# Sequence changes in an antibody Fv against nucleoid-associated protein ENS75_19035

The surface this antibody covers on the bacterial nucleoid-associated protein ENS75_19035 is one face of a helix and the loops beside it. The helix presents leucines and a phenylalanine among charged side chains. One neighboring loop carries a proline, a serine and a pair of lysines, while another is acidic.

Target sequence: MQNMGNLIKKMQQDMEKMQKELGDSELVGEDPSKKVTCKVNGHKEVLEIKIDPSVMDPDDPSLLEDLVLFAVRDAMTKAEEHAQKKMGSITKGLPMPNIPGLKF

Starting Fv: VH: QVQLQQSGPRLVRPSQTLSLTCAISGDSVTNQHGFWSWIRQSPSRGLEWLGRTSGFLEDFNDYAVSVKSRITVNPDTSRNQFTLQLNSVTPEDTALYYCARTTIRITEPALAFDYWGQGTLVTVSS VL: QSALTQPASVSGSPGQSITISCTGTSSDVGQLRYLSWYQQHPDKAPKVLLYEVTKRPSGVSSRFSGSKSGNTASLTISGLQAEDQADYHCSSYVSGSTYVFGGGTKLTVL

The two are predicted to dock like this:
Amino acid sequence: MQNMGNLIKKMQQDMEKMQKELGDSELVGEDPSKKVTCKVNGHKEVLEIKIDPSVMDPDDPSLLEDLVLFAVRDAMTKAEEHAQKKMGSITKGLPMPNIPGLKF
Amino acid sequence: QVQLQQSGPRLVRPSQTLSLTCAISGDSVTNQHGFWSWIRQSPSRGLEWLGRTSGFLEDFNDYAVSVKSRITVNPDTSRNQFTLQLNSVTPEDTALYYCARTTIRITEPALAFDYWGQGTLVTVSS
Amino acid sequence: QSALTQPASVSGSPGQSITISCTGTSSDVGQLRYLSWYQQHPDKAPKVLLYEVTKRPSGVSSRFSGSKSGNTASLTISGLQAEDQADYHCSSYVSGSTYVFGGGTKLTVL
């Protein structure tokens, strides 16, 4: 009883710390031409997009649209990989009971 | 419709510079969505991407770490071509060299090498 | 050691389906979102078969299909034909503007 309660409390504290660390982390994606960057945090919140003026062509808006899409996809992939790495380090080797309200 | 035609010497002595040219027809080296790569193939390493350039973006190059200190890839807009120069070659640089195109336009095979040159076997030997 | 691992060879008989795998061996290869497949006959340049894992360029037979599960992509060739005998390569764009190739797979049609 007491040992199970301590384990649950520890897991809750580790998860809360991970949630804060993800929010404080930054991942940067870029398009293949390196003209657009997208910055996100570990919770996949977009923090910043930067665009080099050399790819702003009003006669061909699809270029910029495609570059932004590539940069955002790249940032989101990096954030997902970062979060998976953090979750794996917390859950490694531990029994994982089904606990109501515990978020992964 | 896009064709890549390679040219250059097939024998290069050690310590010299390997130089190859890739002429483009059916597209422009300044295509805003195009990137122009060199790739080589050998029995010991298989296919190996070496680097790329853009004829649209000013001073744009990316190079593989393994050759970064020795490689230069340049567009030539006047002749609608791009070149490879690999300095200080050794027998380990003996390979079949290809030029190839990638594109970033979503309606095309994005980030894939959709057109390839015919290949040039370069031997580095005394 | 390639960051993408392929079996060295596979074989099949005409009319069968075969599958060639391509597995990312490092975190840098990521989710394999921009994985492509190439067919290379002897003394010929590679030809793109698939891009973005599952998409076929115009002119590529629907007998070639792609899939992904985890960090492994698969090329499936259905209705195997003699002309399918070739080398098959996977390739991935990697964030940071580089490309990696698998070691290649020799397909023998029996």
């Amino acid at each position: 009883m007491q040992n199970m309660g301590n384990l649950i409390k520890k897991m809750q504290q580790d998860m809360e710390k991970m949630q804060k660390e993800l929010g404080d982390s930054e991942l940067v994606g870029e398009d293949p031409s390196k003209k657009v960057t997208c910055k996100v945090n570990g919770h996949k919140e977009v923090l910043e997009i930067k665009i080099d003026p050399s790819v702003m062509d009003p006669d061909d808006p699809s270029l910029l649209e495609d570059l932004v899409l590539f940069a955002v996809r790249d940032a989101m992939t990096k954030a997902e990989e970062h979060a998976q790495k953090k979750m794996g380090s917390i859950t490694k080797g531990l029994p994982m009971p089904n606990i109501p309200g515990l978020k992964f | 419709q896009v064709q890549l035609q390679q040219s250059g010497p097939r024998l290069v002595r050690p310590s010299q510079t390997l130089s190859l040219t890739c002429a483009i027809s059916g597209d422009s080296v300044t295509n805003q969505h195009g990137f122009w790569s060199w790739i080589r193939q050998s029995p010991s390493r298989g296919l190996e991407w070496l680097g790329r350039t853009s004829g649209f973006l000013e001073d744009f190059n990316d190079y593989a770490v393994s050759v970064k200190s020795r490689i230069t890839v340049n567009p030539d807009t006047s002749r609608n071509q791009f070149t490879l120069q690999l300095n200080s070659v050794t027998p380990e640089d003996t390979a079949l060299y290809y030029c190839a195109r990638t594109t970033i336009r979503i309606t095309e095979p994005a980030l894939a090498f959709d057109y390839w040159g015919q290949g040039t076997l370069v031997t580095v030997s005394s | 050691q390639s960051a993408l691992t392929q079996p060295a060879s596979v074989s099949g008989s005409p009319g069968q389906s075969i599958t060639i795998s391509c597995t990312g061996t490092s975190s840098d290869v990521g989710q394999l979102r921009y994985l492509s497949w190439y067919q290379q006959h002897p003394d010929k340049a590679p030809k793109v078969l698939l891009y973005e894992v599952t998409k076929r360029p115009s002119g590529v037979s629907s007998r070639f299909s792609g899939s992904k599960s985890g960090n492994t992509a698969s090329l499936t060739i259905s209705g195997l034909q003699a002309e399918d005998q070739a080398d098959y390569h996977c390739s991935s764009y990697v964030s940071g503007s580089t490309y990696v190739f698998g070691g290649g797979t020799k397909l023998t049609v029996l």

Every structure and binding outcome here is a model's prediction, with no experimental measurement behind it.

Antibody residues are marked HC for heavy chain or LC for light chain, and unmarked residues belong to the target. Numbering runs sequentially along each chain and follows no antibody scheme. Each design is built on and compared with the reference, meaning the best design so far.

## LC R33->D

With LC R33->D in CDR-L1, computed binding goes down sharply. The original arginine lies against target R73, putting two positive charges close together, so reversing one looks attractive. Yet the aspartate variant cannot be placed reliably on the target. One possible reason is that the helix also carries acidic residues, including D74, which could repel a carboxylate. The starting Fv remains the reference.

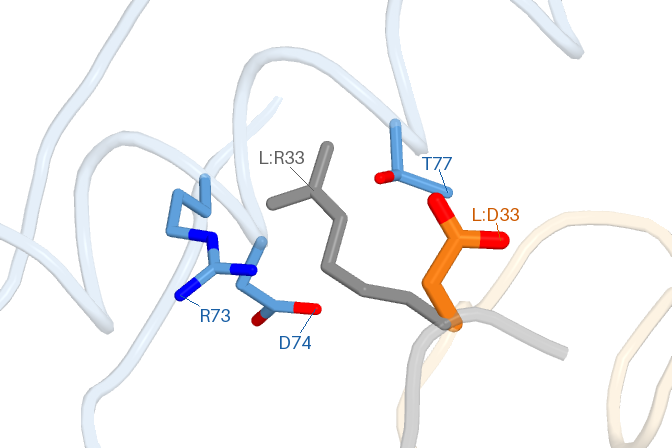
LC R33->D near target R73, D74 and T77, with the old side chain in gray, the new one in orange and target residues in blue. These views use one predicted model apiece and draw its polar contacts as dashes; the text goes by what most predictions agree on, which may be fewer bonds.

## LC Y93->A

LC Y93->A, in CDR-L3, is predicted to be deleterious. The tyrosine rests against target P32, a familiar pairing in which an aromatic face covers a proline ring. The alanine variant has no dependable bound structure, so losing that cover is a likely but unconfirmed explanation. The tyrosine stays.

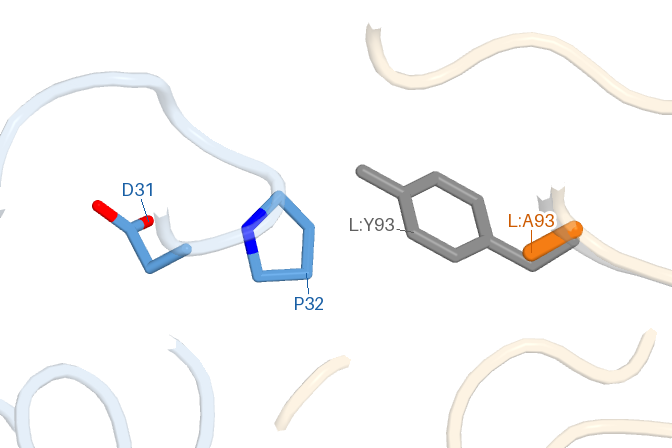
LC Y93->A, with the variant overlaid on the reference pose, beside target D31 and P32.

## HC R105->N

The predicted effect of HC R105->N is neutral. This CDR-H3 arginine donates a hydrogen bond to target S62, whereas the shorter asparagine only grazes D66. The bond seems to be worth little, perhaps because water can satisfy both partners. The reference is unchanged.

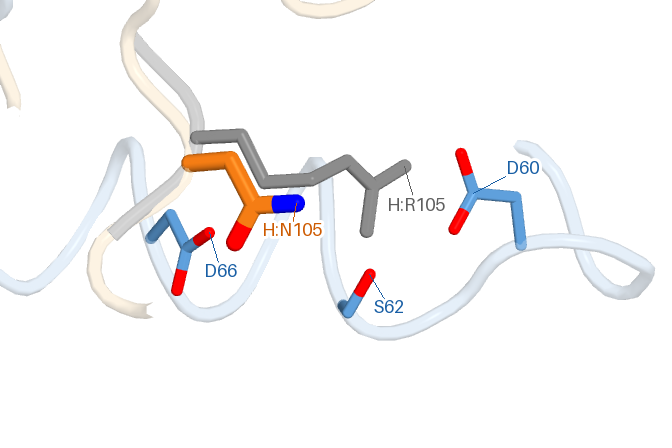
HC R105->N with target D60, S62 and D66.

## HC L57->I + HC A110->L

The combination HC L57->I + HC A110->L is disfavored by the calculation. In the reference, HC L57 in CDR-H2 lies against target S33 and K35, and HC A110 in CDR-H3 meets F70. The variant's placement is too uncertain to read new contacts from. Either branching near the backbone or extra bulk beside F70 could disturb the fit, but the effects cannot be separated. Neither change is kept.

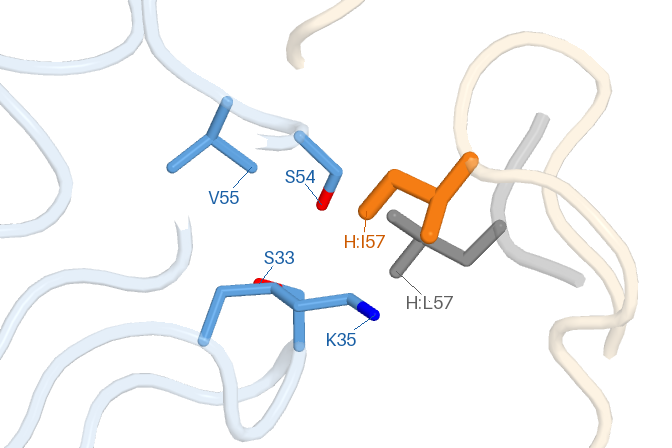
HC L57->I near target S33, K35, S54 and V55.

## HC F60->A + HC R105->S

Computed binding holds about level with HC F60->A + HC R105->S. The CDR-H2 phenylalanine covers target S33 and K34, while alanine makes no consistent contact. At HC 105, serine gives up the bond to S62 and only brushes D66 and F70. A new hydrogen bond from the backbone of HC E58 to target K35 may offset these losses. The pair is not carried forward.

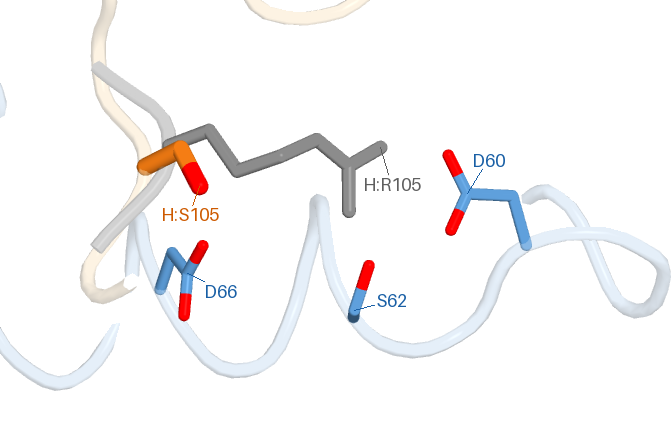
HC R105->S alongside target D60, S62 and D66.

## HC R105->M

HC R105->M is predicted to be neutral. Methionine keeps much of arginine's length without its charge, and trades the hydrogen bond to target S62 for a glancing contact with D66. Together with the asparagine and serine designs, this suggests that the interface depends little on this side chain. The reference keeps its arginine.

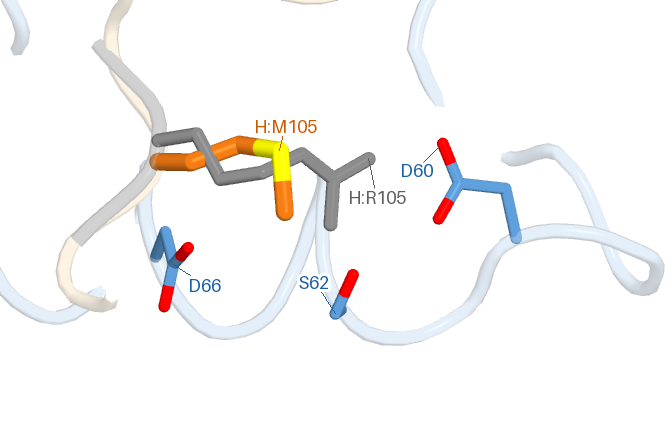
HC R105->M next to target D60, S62 and D66.

## HC I106->R

The modelled interface improves with HC I106->R. The CDR-H3 isoleucine sits on the target helix against D66, L69 and F70. Arginine still lies along D66 and L69, and although it drops the F70 contact, it forms a salt bridge with D66. It plausibly suits this mixed patch because its hydrocarbon stem can cover the leucine while its charged tip pairs with the aspartate.

Hydrogen bonds also appear in CDR-H1, from HC Q32 to target D57 and from HC H33 to D60, so some of the benefit may be indirect. This design becomes the reference.

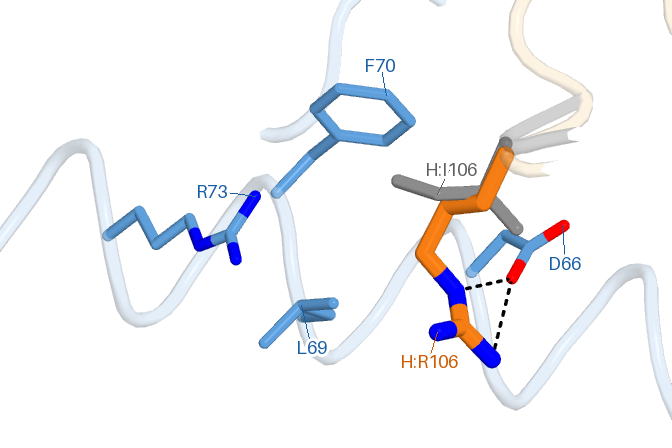
HC I106->R with target D66, L69, F70 and R73.

## LC S97->G

LC S97->G, in CDR-L3, has a positive predicted effect. Serine and glycine both make only marginal contact with target K34, but the backbone of the adjacent LC G96 now forms a hydrogen bond to that lysine. Glycine allows backbone angles that are costly for other residues, which may let the loop turn toward K34. The change joins HC I106->R in the reference.

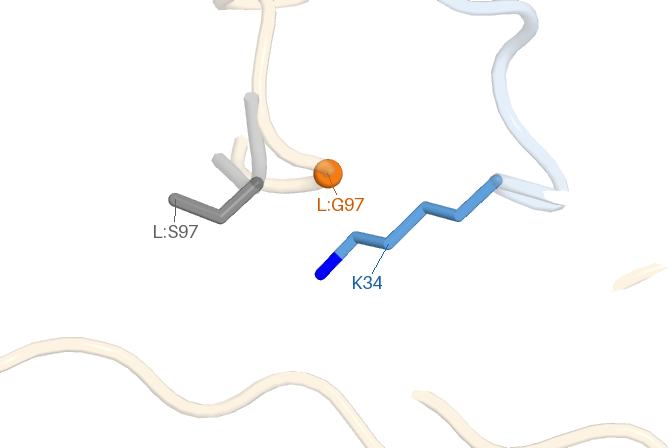
LC S97->G beside target K34.

## HC I104->M

HC I104->M leaves computed binding essentially where it is. This CDR-H3 isoleucine sits between the target's loop and helix, touching P32, L67 and F70. Methionine keeps those contacts and reaches S33, while HC F35 gains contact with P32. The cost of ordering a more flexible side chain may cancel the extra packing. Methionine is not adopted.

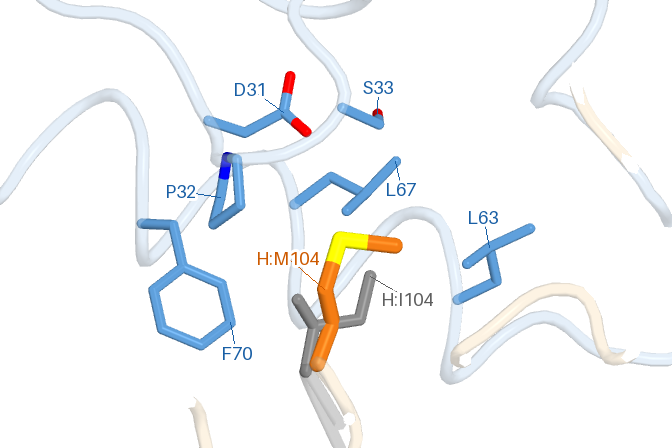
HC I104->M among target P32, S33, L63, L67 and F70.

## HC Q32->K

The calculation is indifferent to HC Q32->K. In the reference, this CDR-H1 glutamine hydrogen-bonds to target D57 and D60 and leans on L63. Lysine replaces all of that with a salt bridge to D57. The acidic loop apparently accepts a positive charge, but the exchange looks even, and the glutamine stays.

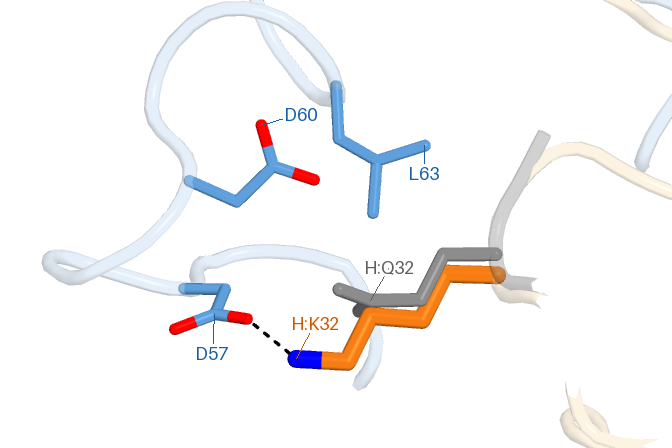
HC Q32->K near target D57, D60 and L63.

## LC Y93->W

Computed binding goes down with LC Y93->W. Tryptophan rests on target P32 as tyrosine does, so the contacts do not explain the decline. Since alanine is also disfavored, the site may need a ring of about tyrosine's size and shape. The change is dropped.

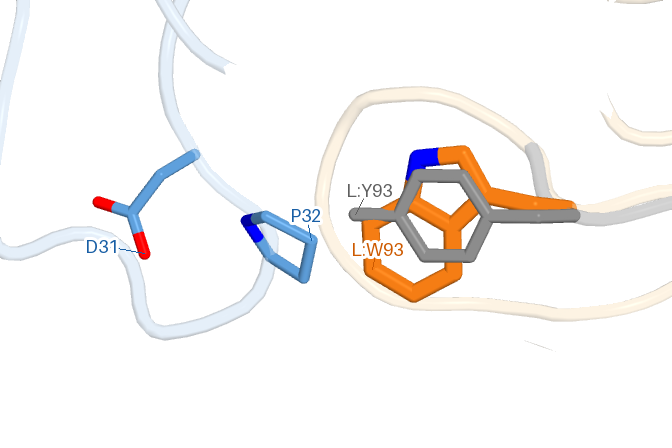
LC Y93->W with target D31 and P32.

## HC I104->V + LC R33->Q

Together, HC I104->V + LC R33->Q are predicted to be beneficial. Valine is one carbon smaller than isoleucine but still touches target P32, L67 and F70, and nearby HC R106 now reaches F70 as well. In the reference, LC R33 hydrogen-bonds to T77 while pressing against the like-charged R73. Glutamine keeps the T77 bond and leaves R73 alone.

Removing that repulsion without adding a negative charge would fit both this result and the aspartate design. Better CDR-H3 packing could also contribute, and neither change is tested alone. Both enter the reference.

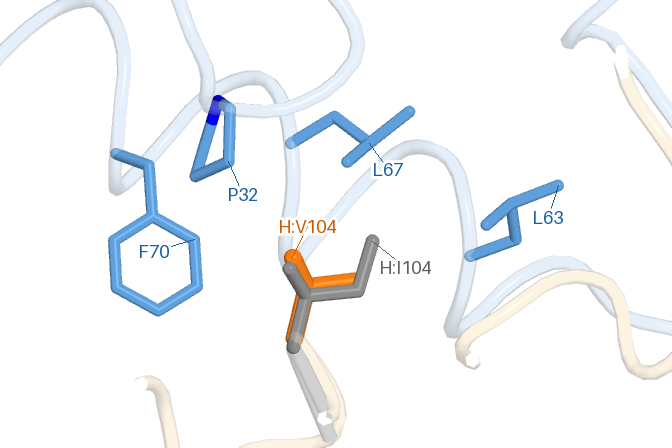
HC I104->V amid target P32, L63, L67 and F70.

## LC Y93->V

The modelled interface deteriorates greatly with LC Y93->V. Unlike tyrosine, valine holds no stable contact with target P32, and LC S95 also loses its hydrogen bonds to D74 and K78. This suggests that the tyrosine both covers the proline and positions CDR-L3 to reach the helix. The reference stands.

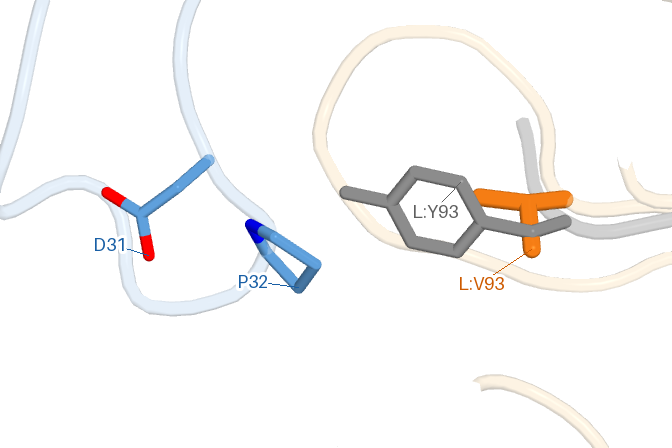
LC Y93->V next to target D31 and P32.

## HC Q32->L + LC Y93->A

For HC Q32->L + LC Y93->A, the predicted effect is strongly negative. Leucine cannot make glutamine's hydrogen bond to target D57, and only skims D57 and L63. Alanine loses contact with P32, and the bond from LC S95 to D74 disappears. LC Y93->A is deleterious alone in the starting Fv, so it probably contributes here, but the leucine's share is unknown. Both changes are discarded.

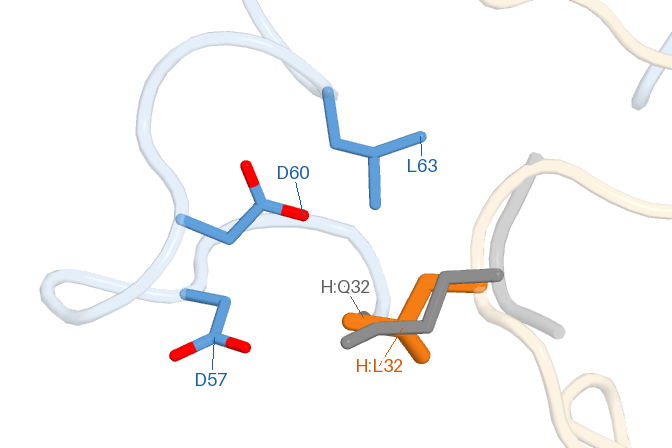
HC Q32->L alongside target D57, D60 and L63.

## HC H33->Y

HC H33->Y makes no appreciable difference to computed binding. The CDR-H1 histidine hydrogen-bonds to target D60 and lies against L63. Tyrosine does both, adds packing against D60 and S62, and bonds to the backbone of L63. The contacts do not show why these additions bring no gain, though either polar ring may already supply what matters. Histidine is retained.

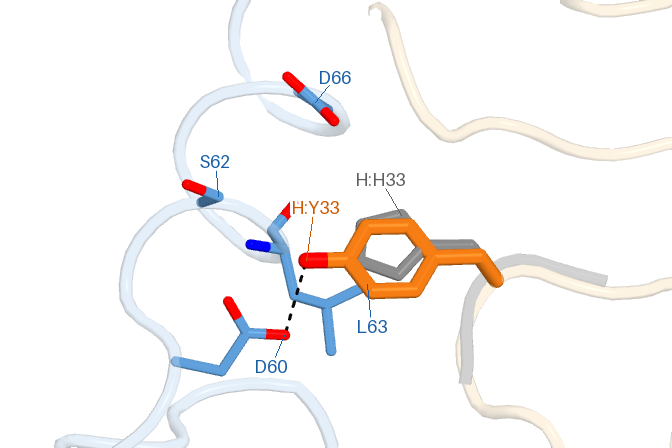
HC H33->Y with target D60, S62, L63 and D66.

## HC F60->Y

The calculation disfavors HC F60->Y. In the current reference, the phenylalanine touches target S33. Tyrosine touches S33 and K34 and adds a hydrogen bond to the S33 backbone, but HC L57 loses its own contact with S33. Because alanine is tolerated here in a paired design, the likelier problem is that fitting the hydroxyl disturbs neighboring residues. The phenylalanine stays.

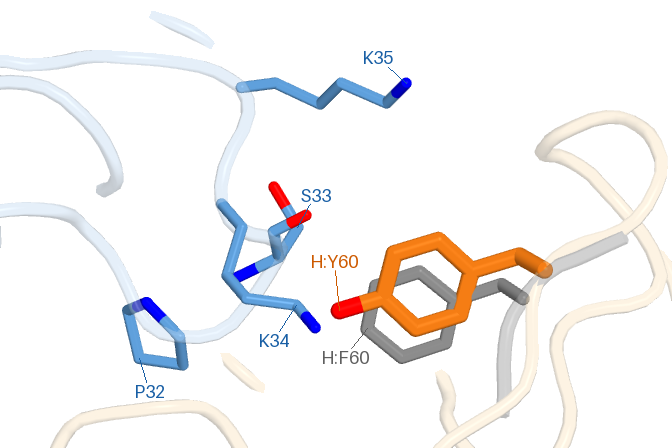
HC F60->Y beside target P32, S33, K34 and K35.

## HC I104->V + HC I106->R + LC R33->Q + LC S97->G

The best design of the series carries these four changes, and its computed binding is far above that of the starting Fv. Its interface is modelled with confidence.

Final Fv: VH: QVQLQQSGPRLVRPSQTLSLTCAISGDSVTNQHGFWSWIRQSPSRGLEWLGRTSGFLEDFNDYAVSVKSRITVNPDTSRNQFTLQLNSVTPEDTALYYCARTTVRRTEPALAFDYWGQGTLVTVSS VL: QSALTQPASVSGSPGQSITISCTGTSSDVGQLQYLSWYQQHPDKAPKVLLYEVTKRPSGVSSRFSGSKSGNTASLTISGLQAEDQADYHCSSYVSGGTYVFGGGTKLTVL

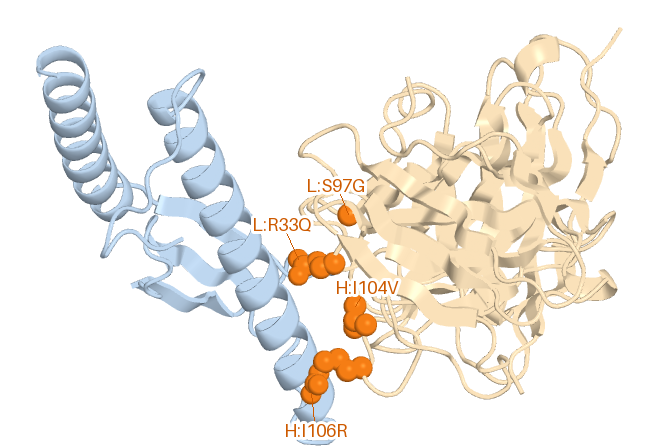
The whole final complex, with the target in pale blue, the antibody in pale orange and the side chains that differ from the start as orange spheres.

## What this target wants from a binder

The predictions favor a nonpolar center over target P32, L67 and F70. The clearest preference is for tyrosine at LC 93, against P32, where alanine, valine and tryptophan are all disfavored. HC 104 accommodates several hydrophobic side chains, with valine in the best design. HC L111 and LC Y34 also cover F70, though neither is varied.

Around that center, the calculation favors polar groups matched to their immediate neighbors. Arginine at HC 106 pairs with target D66 while covering L69. A neutral glutamine at LC 33, favored together with HC V104, bonds to T77. Glycine at LC 97 appears to help the backbone reach K34, which also forms a salt bridge with HC D62. The best design retains hydrogen bonds from HC Q32 and HC H33 to the acidic loop, from HC R52 to the P32 backbone, and from LC S95 to D74 and K78.

The predictions argue against replacing LC Y93, placing aspartate at LC 33, adding a hydroxyl to HC F60, or combining HC L57->I with HC A110->L. HC 105 tolerates quite different side chains, and extra contacts at HC 33 or HC 104 do not by themselves raise computed binding.